# A nanobody against holo-[acyl-carrier-protein] synthase

The target is holo-[acyl-carrier-protein] synthase from an unclassified gammaproteobacterium. The site is a largely hydrophobic face of β-strands, bordered by a helix and its adjoining loop.

Target sequence: MIYGVGTDICKLSRIESMKSLDAFAEKILSDNEKKIFSSKDETQKIKFLGLQFAAKEAFVKALGTGFKKPMMPNQISVLRNDEGKPIIEFDESIKSFINDLGIKSSHVSLSDDGGYAVAFVILEA

Starting nanobody: QVQLQESGGGLVQPGGSLRLSCAASGRISGKIASSWFRQAPGKEREFVAVALEEVDISFYADSVQGRFTVSRDDAKNTVYLQMNSLKPEDTAVYYCAILVEVRHGVRIAYWGQGTQVTVSS

Backbone model:
């Protein structure tokens, strides 16, 4: 059963114009995502941050709550499986919150094109 | 109140094609995407395709990637689903849906009534 859907469009030039990409990364990335981020060059960092931010925004839009207690952006990981497909994982601290909403699965699609990072999320109950 | 009307469903042989249309009766405030879902007998409604409003980017379910194309005609308030290389597994009622931005996220604000697609010899 579809619980919710969400989408977000993040203009990469906004990420590029930030005073500190590292400060933004610290705010929005999980520990696992920071490991991926740290291995990237500057251009790749901008694209990665845009994709991760768009994915997390799309996720909370599908949820309908925004980022507020108990859920913060750095408690969600948007990772890639062995086939390169994006997947969503939750920090242990928010798993019961997600389960209490009745959400059984999540799906995320990502694209970066024309100076935008774009995400689409489906939540199933 | 805006209403969505799907059309273009029918019976088709495997490997065939159909083009679904979804016409909106008026303008939709806050529209951010047009999408297609489907529901096969005994199964839950599932995502098929989405076309974003502000950018020329579409996403597809894995099962239809490469075979289906979503498109829009904004002058007619219409979204289309071109379905090629149809398989028996594509048999379902197809629903269009309009996503709108609201204060607390995104909502499927409108659903169509559905159009039947049957793929059979």
């Amino acid at each position: 059963m579809i619980y919710g859907v969400g989408t977000d469009i993040c203009k990469l030039s906004r990420i590029e114009s930030m005073k500190s990409l590292d400060a933004f990364a610290e705010k929005i990335l999980s520990d696992n995502e920071k490991k991926i981020f740290s291995s990237k060059d500057e251009t790749q960092k901008i694209k990665f941050l845009g994709l991760q931010f768009a994915a997390k925004e799309a996720f909370v839009k599908a949820l309908g709550t925004g980022f507020k207690k108990p859920m913060m952006p750095n408690q969600i990981s948007v990772l890639r499986n062995d086939e390169g497909k994006p997947i969503i994982e939750f920090d242990e601290s928010i798993k019961s919150f997600i389960n209490d909403l009745g959400i059984k699965s999540s799906h995320v699609s990502l694209s970066d094109d024309g100076g935008y990072a774009v995400a689409f999320v489906i939540l199933e109950a | 109140q805006v209403q969505l009307q799907e059309s273009g469903g029918g019976l088709v042989q495997p490997g065939g094609s159909l083009r679904l249309s979804c016409a909106a009766s008026g303008r939709i405030s806050g529209k951010i995407a047009s999408s297609w879902f489907r529901q096969a007998p005994g199964k839950e409604r599932e995502f098929v395709a989405v076309a974003l409003e502000e950018v020329d980017i579409s996403f597809y379910a894995d099962s239809v990637q490469g075979r289906f194309t979503v498109s829009r005609d904004d002058a007619k308030n219409t979204v289309y689903l071109q379905m090629n290389s149809l398989k028996p597994e594509d048999t379902a009622v197809y629903y269009c849906a309009i996503l709108v931005e609201v204060r607390h996220g995104v909502r499927i604000a409108y659903w169509g009534q559905g159009t039947q697609v049957t793929v059979s010899s």

Every outcome here comes from scoring the interface of a predicted structure, with nothing measured. Numbering is sequential along each chain, without an antibody scheme. All substitutions are in the nanobody, and each step is made on the current lead, the best design so far.

At the start, CDR2 lies across target Thr7, Ile9, Val118 and Phe120, while CDR3 meets target Val5 and Lys61. Framework residues Phe37 and Phe47 add nonpolar contacts, and framework Asp62 forms a salt bridge with target Lys85.

## CDR2 and CDR3 on the strand face

Step 1, p.Leu99Lys + p.Gly105Ala, is far inferior to the starting design by the score. In CDR3, Leu99 originally rests on target Val5 and Gly105 grazes target Lys61, but the variant cannot be placed reliably. A charge on a nonpolar patch is a plausible cause, although the alanine may contribute.

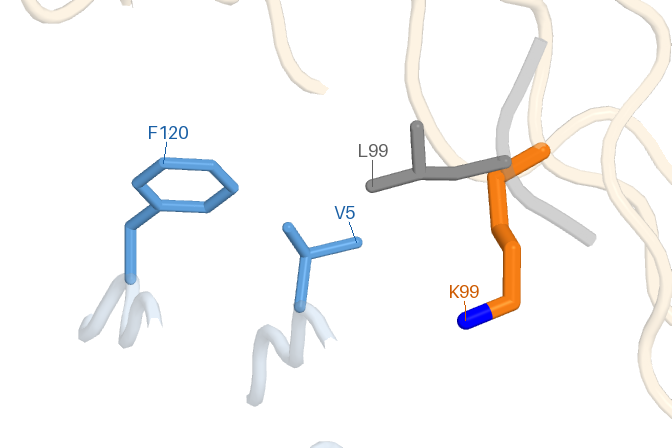
Close-up of p.Leu99Lys, overlaid on the earlier pose, with the old side chain gray, the new one orange and target Val5 and Phe120 blue. Only one of the repeated predictions is pictured each time, with dashes for its possible hydrogen bonds; some don't hold up in repeat predictions, and the text doesn't count them.

With p.Val55Phe + p.Glu101Lys in step 2, the modelled interface deteriorates sharply. Phe55 in CDR2 keeps valine's partners, target Ile9 and Tyr116. Position 101 loses its faint contact with target Lys61, and the backbone hydrogen bond from binder Val106 to that lysine disappears. Repulsion between the lysines may displace CDR3.

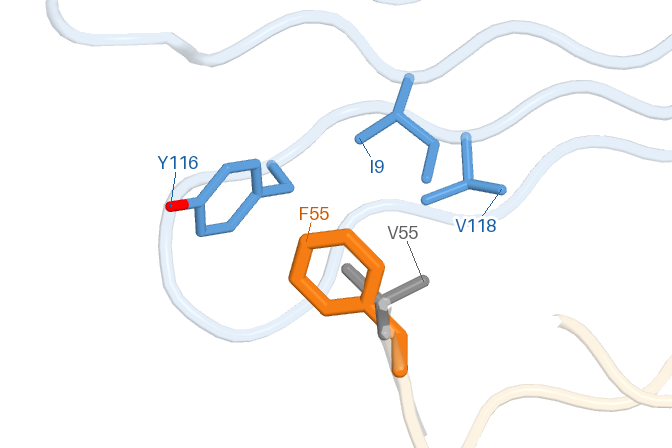
The p.Val55Phe substitution beside target Ile9, Tyr116 and Val118.

Step 3 tries p.Phe59Leu + p.Leu99Ala and is much inferior by the score. Phe59 spans target Ser109, Leu110, Ser111, Val118 and Phe120, whereas leucine misses Leu110 and Val118. Ala99 hardly reaches target Val5, and the framework loses its links to target Met1 and Lys85. Both smaller side chains probably leave the strands less well covered.

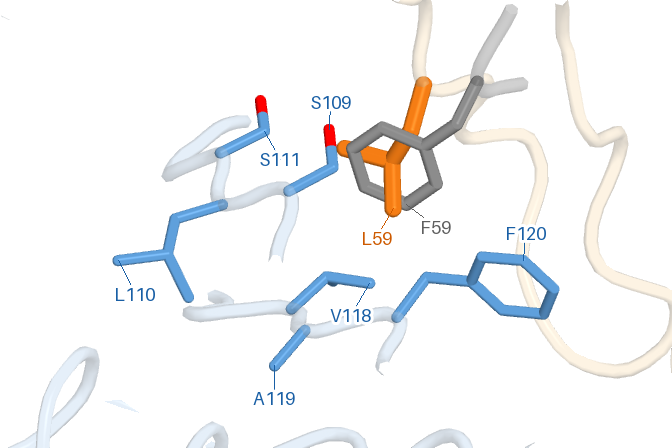
The p.Phe59Leu substitution with target Ser109 to Ser111 and Val118 to Phe120.

In step 4, p.Val50Pro + p.Ile57Thr, the modelled interface deteriorates severely. The original CDR2 residues lie against target Phe120 and Val118 respectively, and the variant has no dependable placement. Proline may distort the nanobody's strand, while threonine brings a hydroxyl to a nonpolar contact.

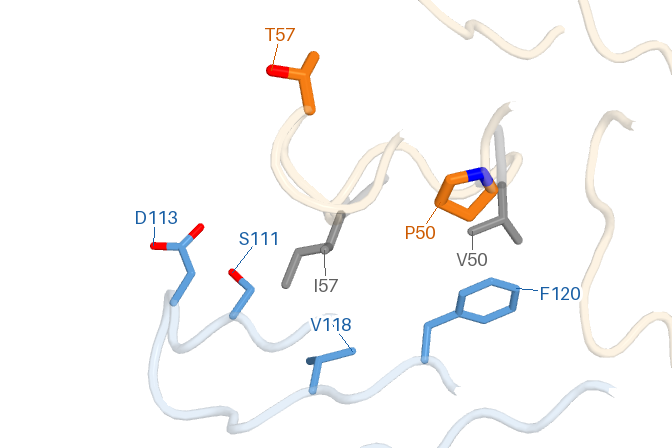
Overlay of p.Val50Pro + p.Ile57Thr on the earlier pose, with target Ser111, Asp113, Val118 and Phe120.

Step 5, p.Glu54Ile + p.Gly105Asn, is also far inferior by the score. Ile54 only brushes target Ile9, which the glutamate contacts more fully. Asn105 reaches target Gly64 and binder Glu101 settles against target Lys61, but the Val106 backbone bond is lost, perhaps outweighing these gains.

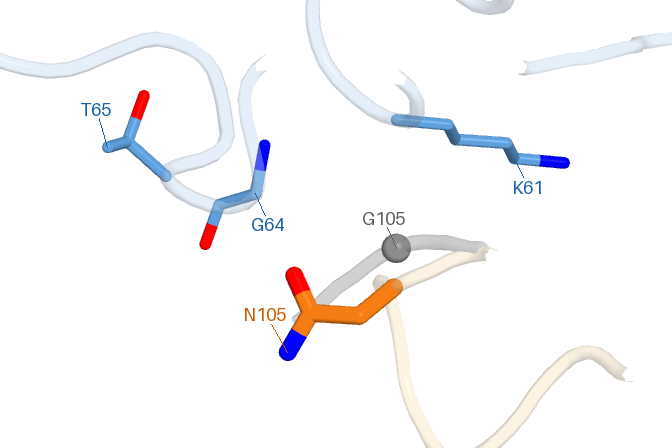
The p.Gly105Asn substitution near target Lys61, Gly64 and Thr65.

Step 6 introduces p.Leu52His + p.Leu99Phe, and the modelled interface deteriorates greatly. His52 extends from target Thr7 to Ile9 and Val118, and Phe99 adds target Phe120 to Val5. Yet binder Val106 again loses its hydrogen bond. The rings may shift CDR3, or polar histidine may be costly to bury.

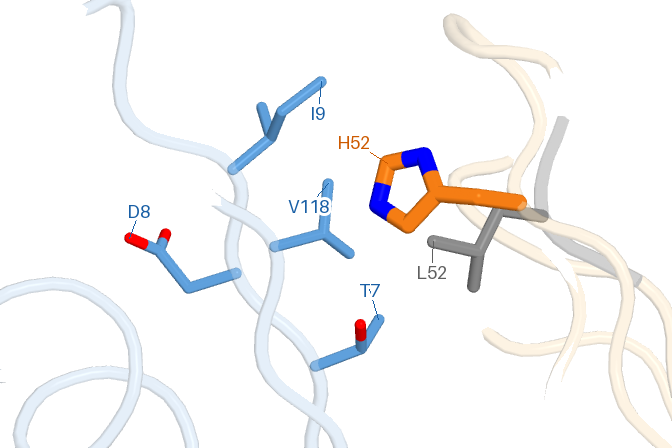
The p.Leu52His substitution among target Thr7, Asp8, Ile9 and Val118.

The combination p.Val55Pro + p.Leu99Ala + p.Val102Ile + p.Arg107Gln leaves step 7 far inferior by the score. No trustworthy pose emerges. Binder positions 102 and 107 have no stable contacts to lose, so suspicion falls on 55 and 99, which normally cover target Ile9, Tyr116 and Val5.

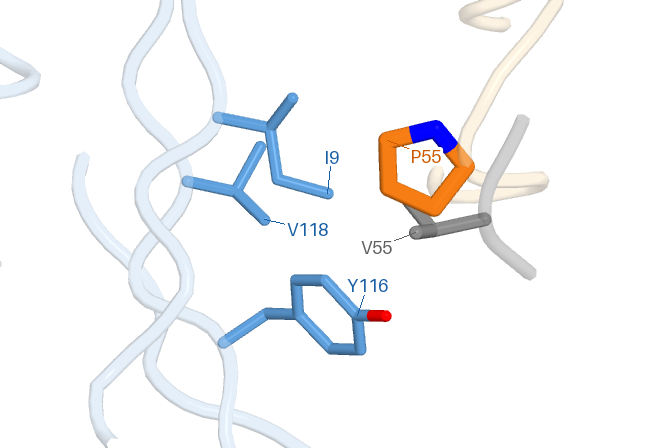
The p.Val55Pro substitution with target Ile9, Tyr116 and Val118.

## The CDR3 tip beside the helix

For step 8, p.Val50Thr + p.Gly105Arg, the modelled interface deteriorates markedly. Thr50 stays on target Phe120, and Arg105 gains a hydrogen bond to the backbone of target Gly64, but binder Ile108 leaves target Val5. The new polar contact seemingly cannot repay poorer hydrophobic packing.

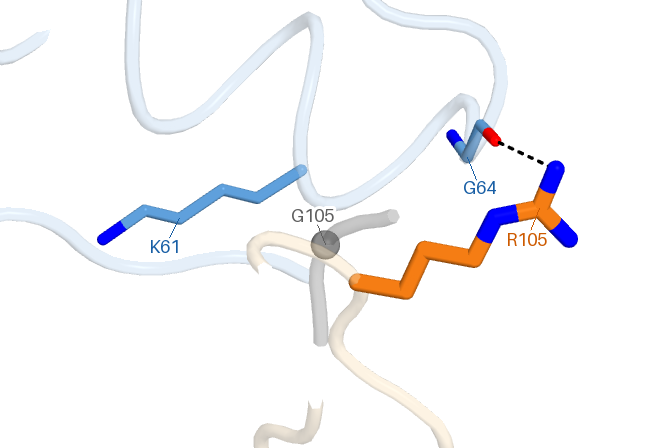
The p.Gly105Arg substitution beside target Lys61 and Gly64.

Step 9, p.Arg103Lys + p.His104Gly, is superior by the score, and both substitutions pass into the current lead. Neither residue at 103 holds a steady contact, and Gly104 skims target Val60, Lys61 and Gly64 to Gly66 just as histidine does. The contacts do not explain the gain, though glycine might let the loop turn more easily.

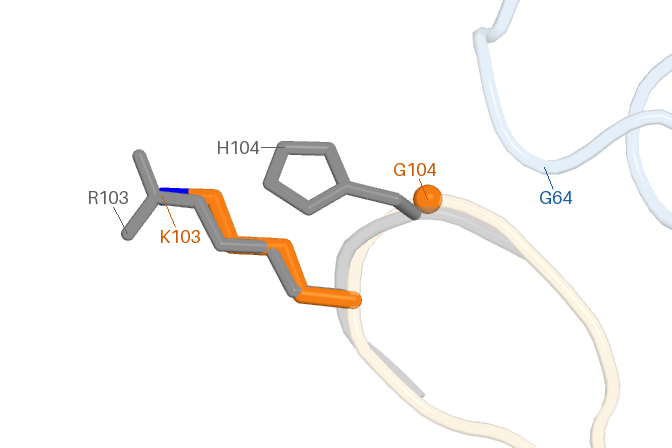
The p.Arg103Lys + p.His104Gly substitutions with target Gly64.

## The central strands and the flanks of CDR3

With p.Phe59Gly + p.Arg107Trp in step 10, the modelled interface deteriorates drastically against the new lead, and the pose becomes uncertain. Glycine removes the ring that bridges two target strands, probably the main loss. Tryptophan also adds bulk where Arg107 only grazes target Lys61 and Gly64.

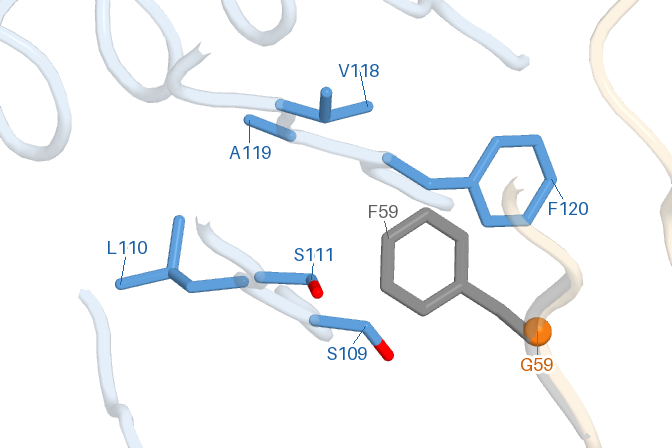
Overlay of p.Phe59Gly on the earlier pose, with target Ser109 to Ser111 and Val118 to Phe120.

Step 11, p.Leu52Ile + p.Ile57Leu, is about level by the score, so the current lead stands. Position 52 trades target Thr7 for Ile9 and Val118, while 57 keeps target Ser111 and Val118 and adds Asp113. These CDR2 positions appear to tolerate a change of shape within the same nonpolar chemistry.

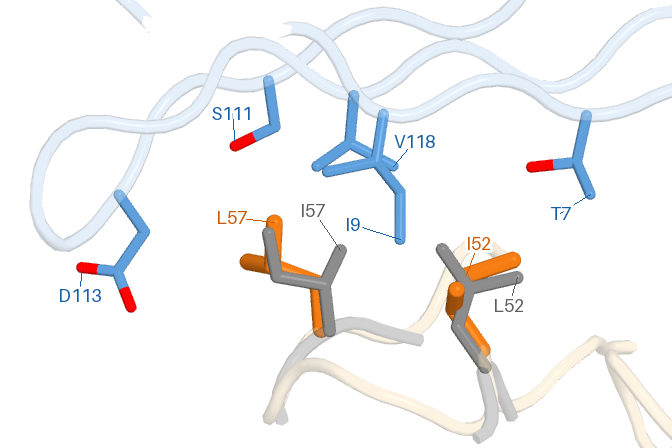
The p.Leu52Ile + p.Ile57Leu substitutions with target Thr7, Ile9, Ser111, Asp113 and Val118.

Step 12 makes p.Leu99Val + p.Gly105Asn and is much inferior by the score. Val99 still meets target Val5, but Asn105 finds no lasting partner. Binder Val106 loses target Gly6 and its bond to Lys61, and binder Leu52 leaves target Thr7. Both Asn105 variants lack that bond, which suggests, without isolating it, that asparagine unsettles the loop.

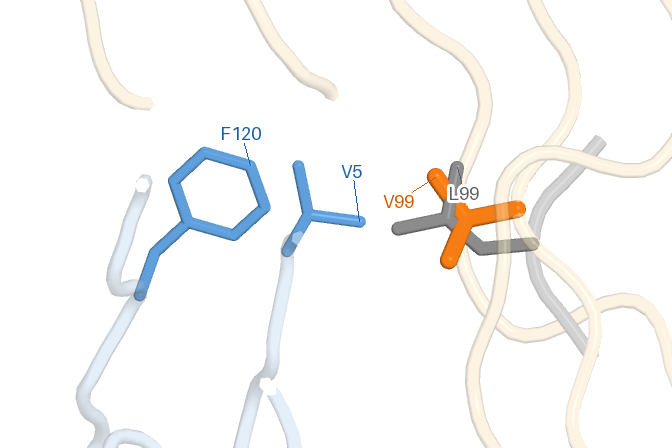
The p.Leu99Val substitution beside target Val5 and Phe120.

After p.Val50Ala + p.Gly105Trp + p.Val106Ala + p.Arg107Met in step 13, the modelled interface deteriorates steeply. Ala50 retains target Phe120, and Trp105 lies on target Gly64 and Thr65. Ala106 largely lets go, and Met107 takes over the backbone bond to target Lys61. CDR3 seems to slip by one residue, with neither 106 nor 108 now covering target Val5.

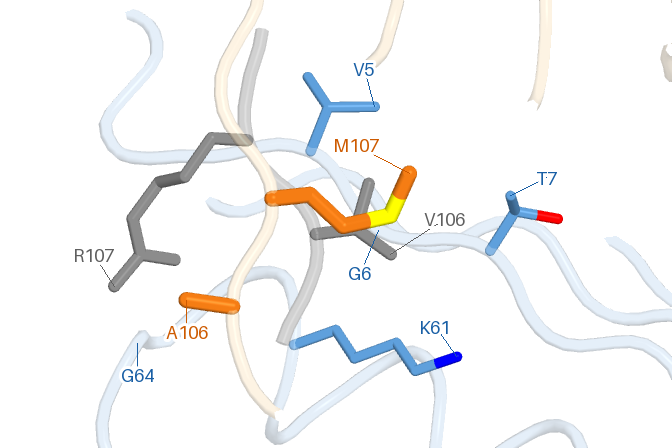
The p.Val106Ala + p.Arg107Met substitutions, with the old binder overlaid on the new pose, near target Val5 to Thr7, Lys61 and Gly64.

## The target loop and the CDR2 patch

Step 14, p.Val102Thr + p.Lys103Arg + p.Gly104His + p.Ala109Gly, is far inferior by the score. Of these CDR3 residues only 104 touches the target, now faintly at Gly64 alone, and binder Ile108 loses target Val5. Undoing step 9 may account for part of the drop, and Gly109 may loosen its neighbour.

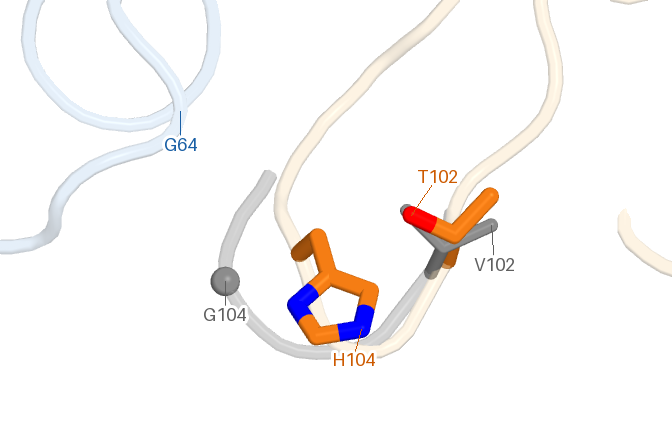
The p.Val102Thr + p.Gly104His substitutions with target Gly64.

In step 15, p.Ile57Val + p.Gly104Asn, the modelled interface improves, and this becomes the current lead. Val57 gives up target Ser111 but keeps Val118, while binder Leu52 gains target Ile9. Asn104 makes the same light contacts as glycine. The shorter valine may let CDR2 settle, though neither substitution can be credited alone.

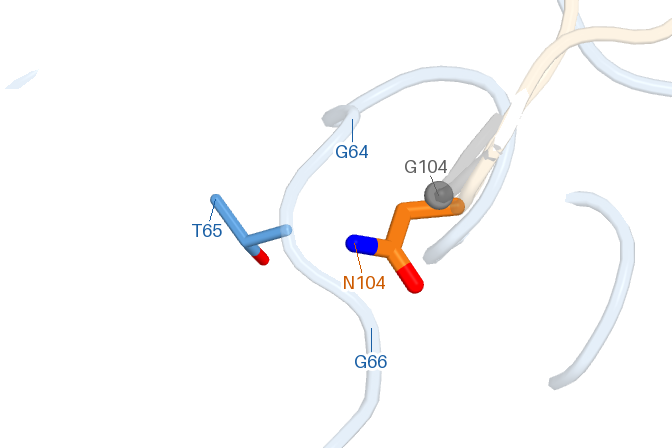
The p.Gly104Asn substitution beside target Gly64, Thr65 and Gly66.

Step 16 combines p.Ile32Val + p.Leu52Phe + p.Ser58Thr + p.Gly105Ser and is superior by the score, so all four are carried forward. Phe52 keeps target Thr7 and Ile9 and adds Val118 and Phe120. Val32 in CDR1 eases off target Thr7, Thr58 remains uninvolved, and Ser105 brushes target Lys61 and Gly64. Binder Glu101 gains a salt bridge to that lysine. The broad nonpolar ring and the charge pair are both plausible contributors.

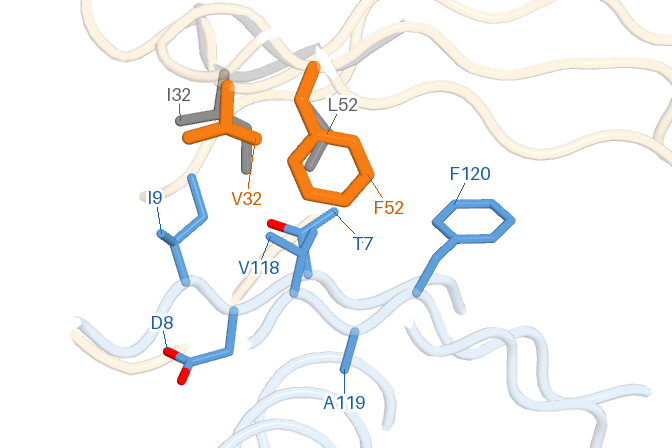
The p.Ile32Val + p.Leu52Phe substitutions with target Thr7 to Ile9 and Val118 to Phe120.

With p.Val32Ala + p.Phe52Lys + p.Phe59Val + p.Ile108Leu in step 17, the modelled interface deteriorates heavily. Lys52 gives up target Val118 and Phe120 and sits near the like charge of target Lys61. Val59 retains only target Ser109 and Val118, Ala32 loses contact, and the binder's Asp62 salt bridge breaks. Leu108 adds target Ile2, apparently too little to offset the loss of both rings.

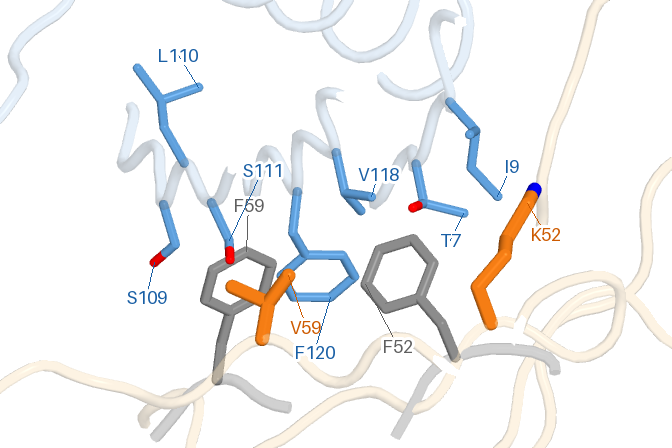
The p.Phe52Lys + p.Phe59Val substitutions with target Thr7, Ile9, Ser109 to Ser111, Val118 and Phe120.

## The whole interface

The best design is that of step 16, far superior to the start by the score and with a confidently predicted interface. It carries p.Ile32Val + p.Leu52Phe + p.Ile57Val + p.Ser58Thr + p.Arg103Lys + p.His104Asn + p.Gly105Ser.

Final nanobody: QVQLQESGGGLVQPGGSLRLSCAASGRISGKVASSWFRQAPGKEREFVAVAFEEVDVTFYADSVQGRFTVSRDDAKNTVYLQMNSLKPEDTAVYYCAILVEVKNSVRIAYWGQGTQVTVSS

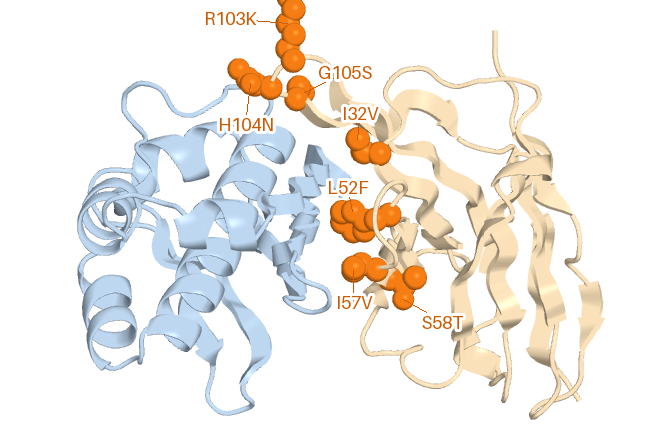
The final complex, with the target pale blue, the nanobody pale orange and side chains that differ from the start as orange spheres.

Because the substitutions come in groups, preferences at single positions are inferences. The predictions favor broad hydrophobic cover of the target strands: phenylalanines at binder 52 and 59, and aliphatic residues at 50, 55 and 57, over target Ile9, Tyr116, Val118 and Phe120. Framework Phe37 and Phe47 extend that cover to target Ile2 and Ile122.

In CDR3 they favor Leu99, Val106 and Ile108 around target Val5, with target Lys61 held by the Val106 backbone and an acidic residue at 101. Binder Asp62 keeps its pairing with target Lys85. The tip accommodates glycine or asparagine at 104, and glycine or serine at 105.

Designs are predicted to fare poorly when they shrink binder 59, replace Leu99, put proline or a polar group into the hydrophobic contacts, add bulk at 105, or bring lysine to 52 or 101 near target Lys61. Extra contacts appear to be a poor trade when CDR3 loses its backbone bond or its hold on target Val5.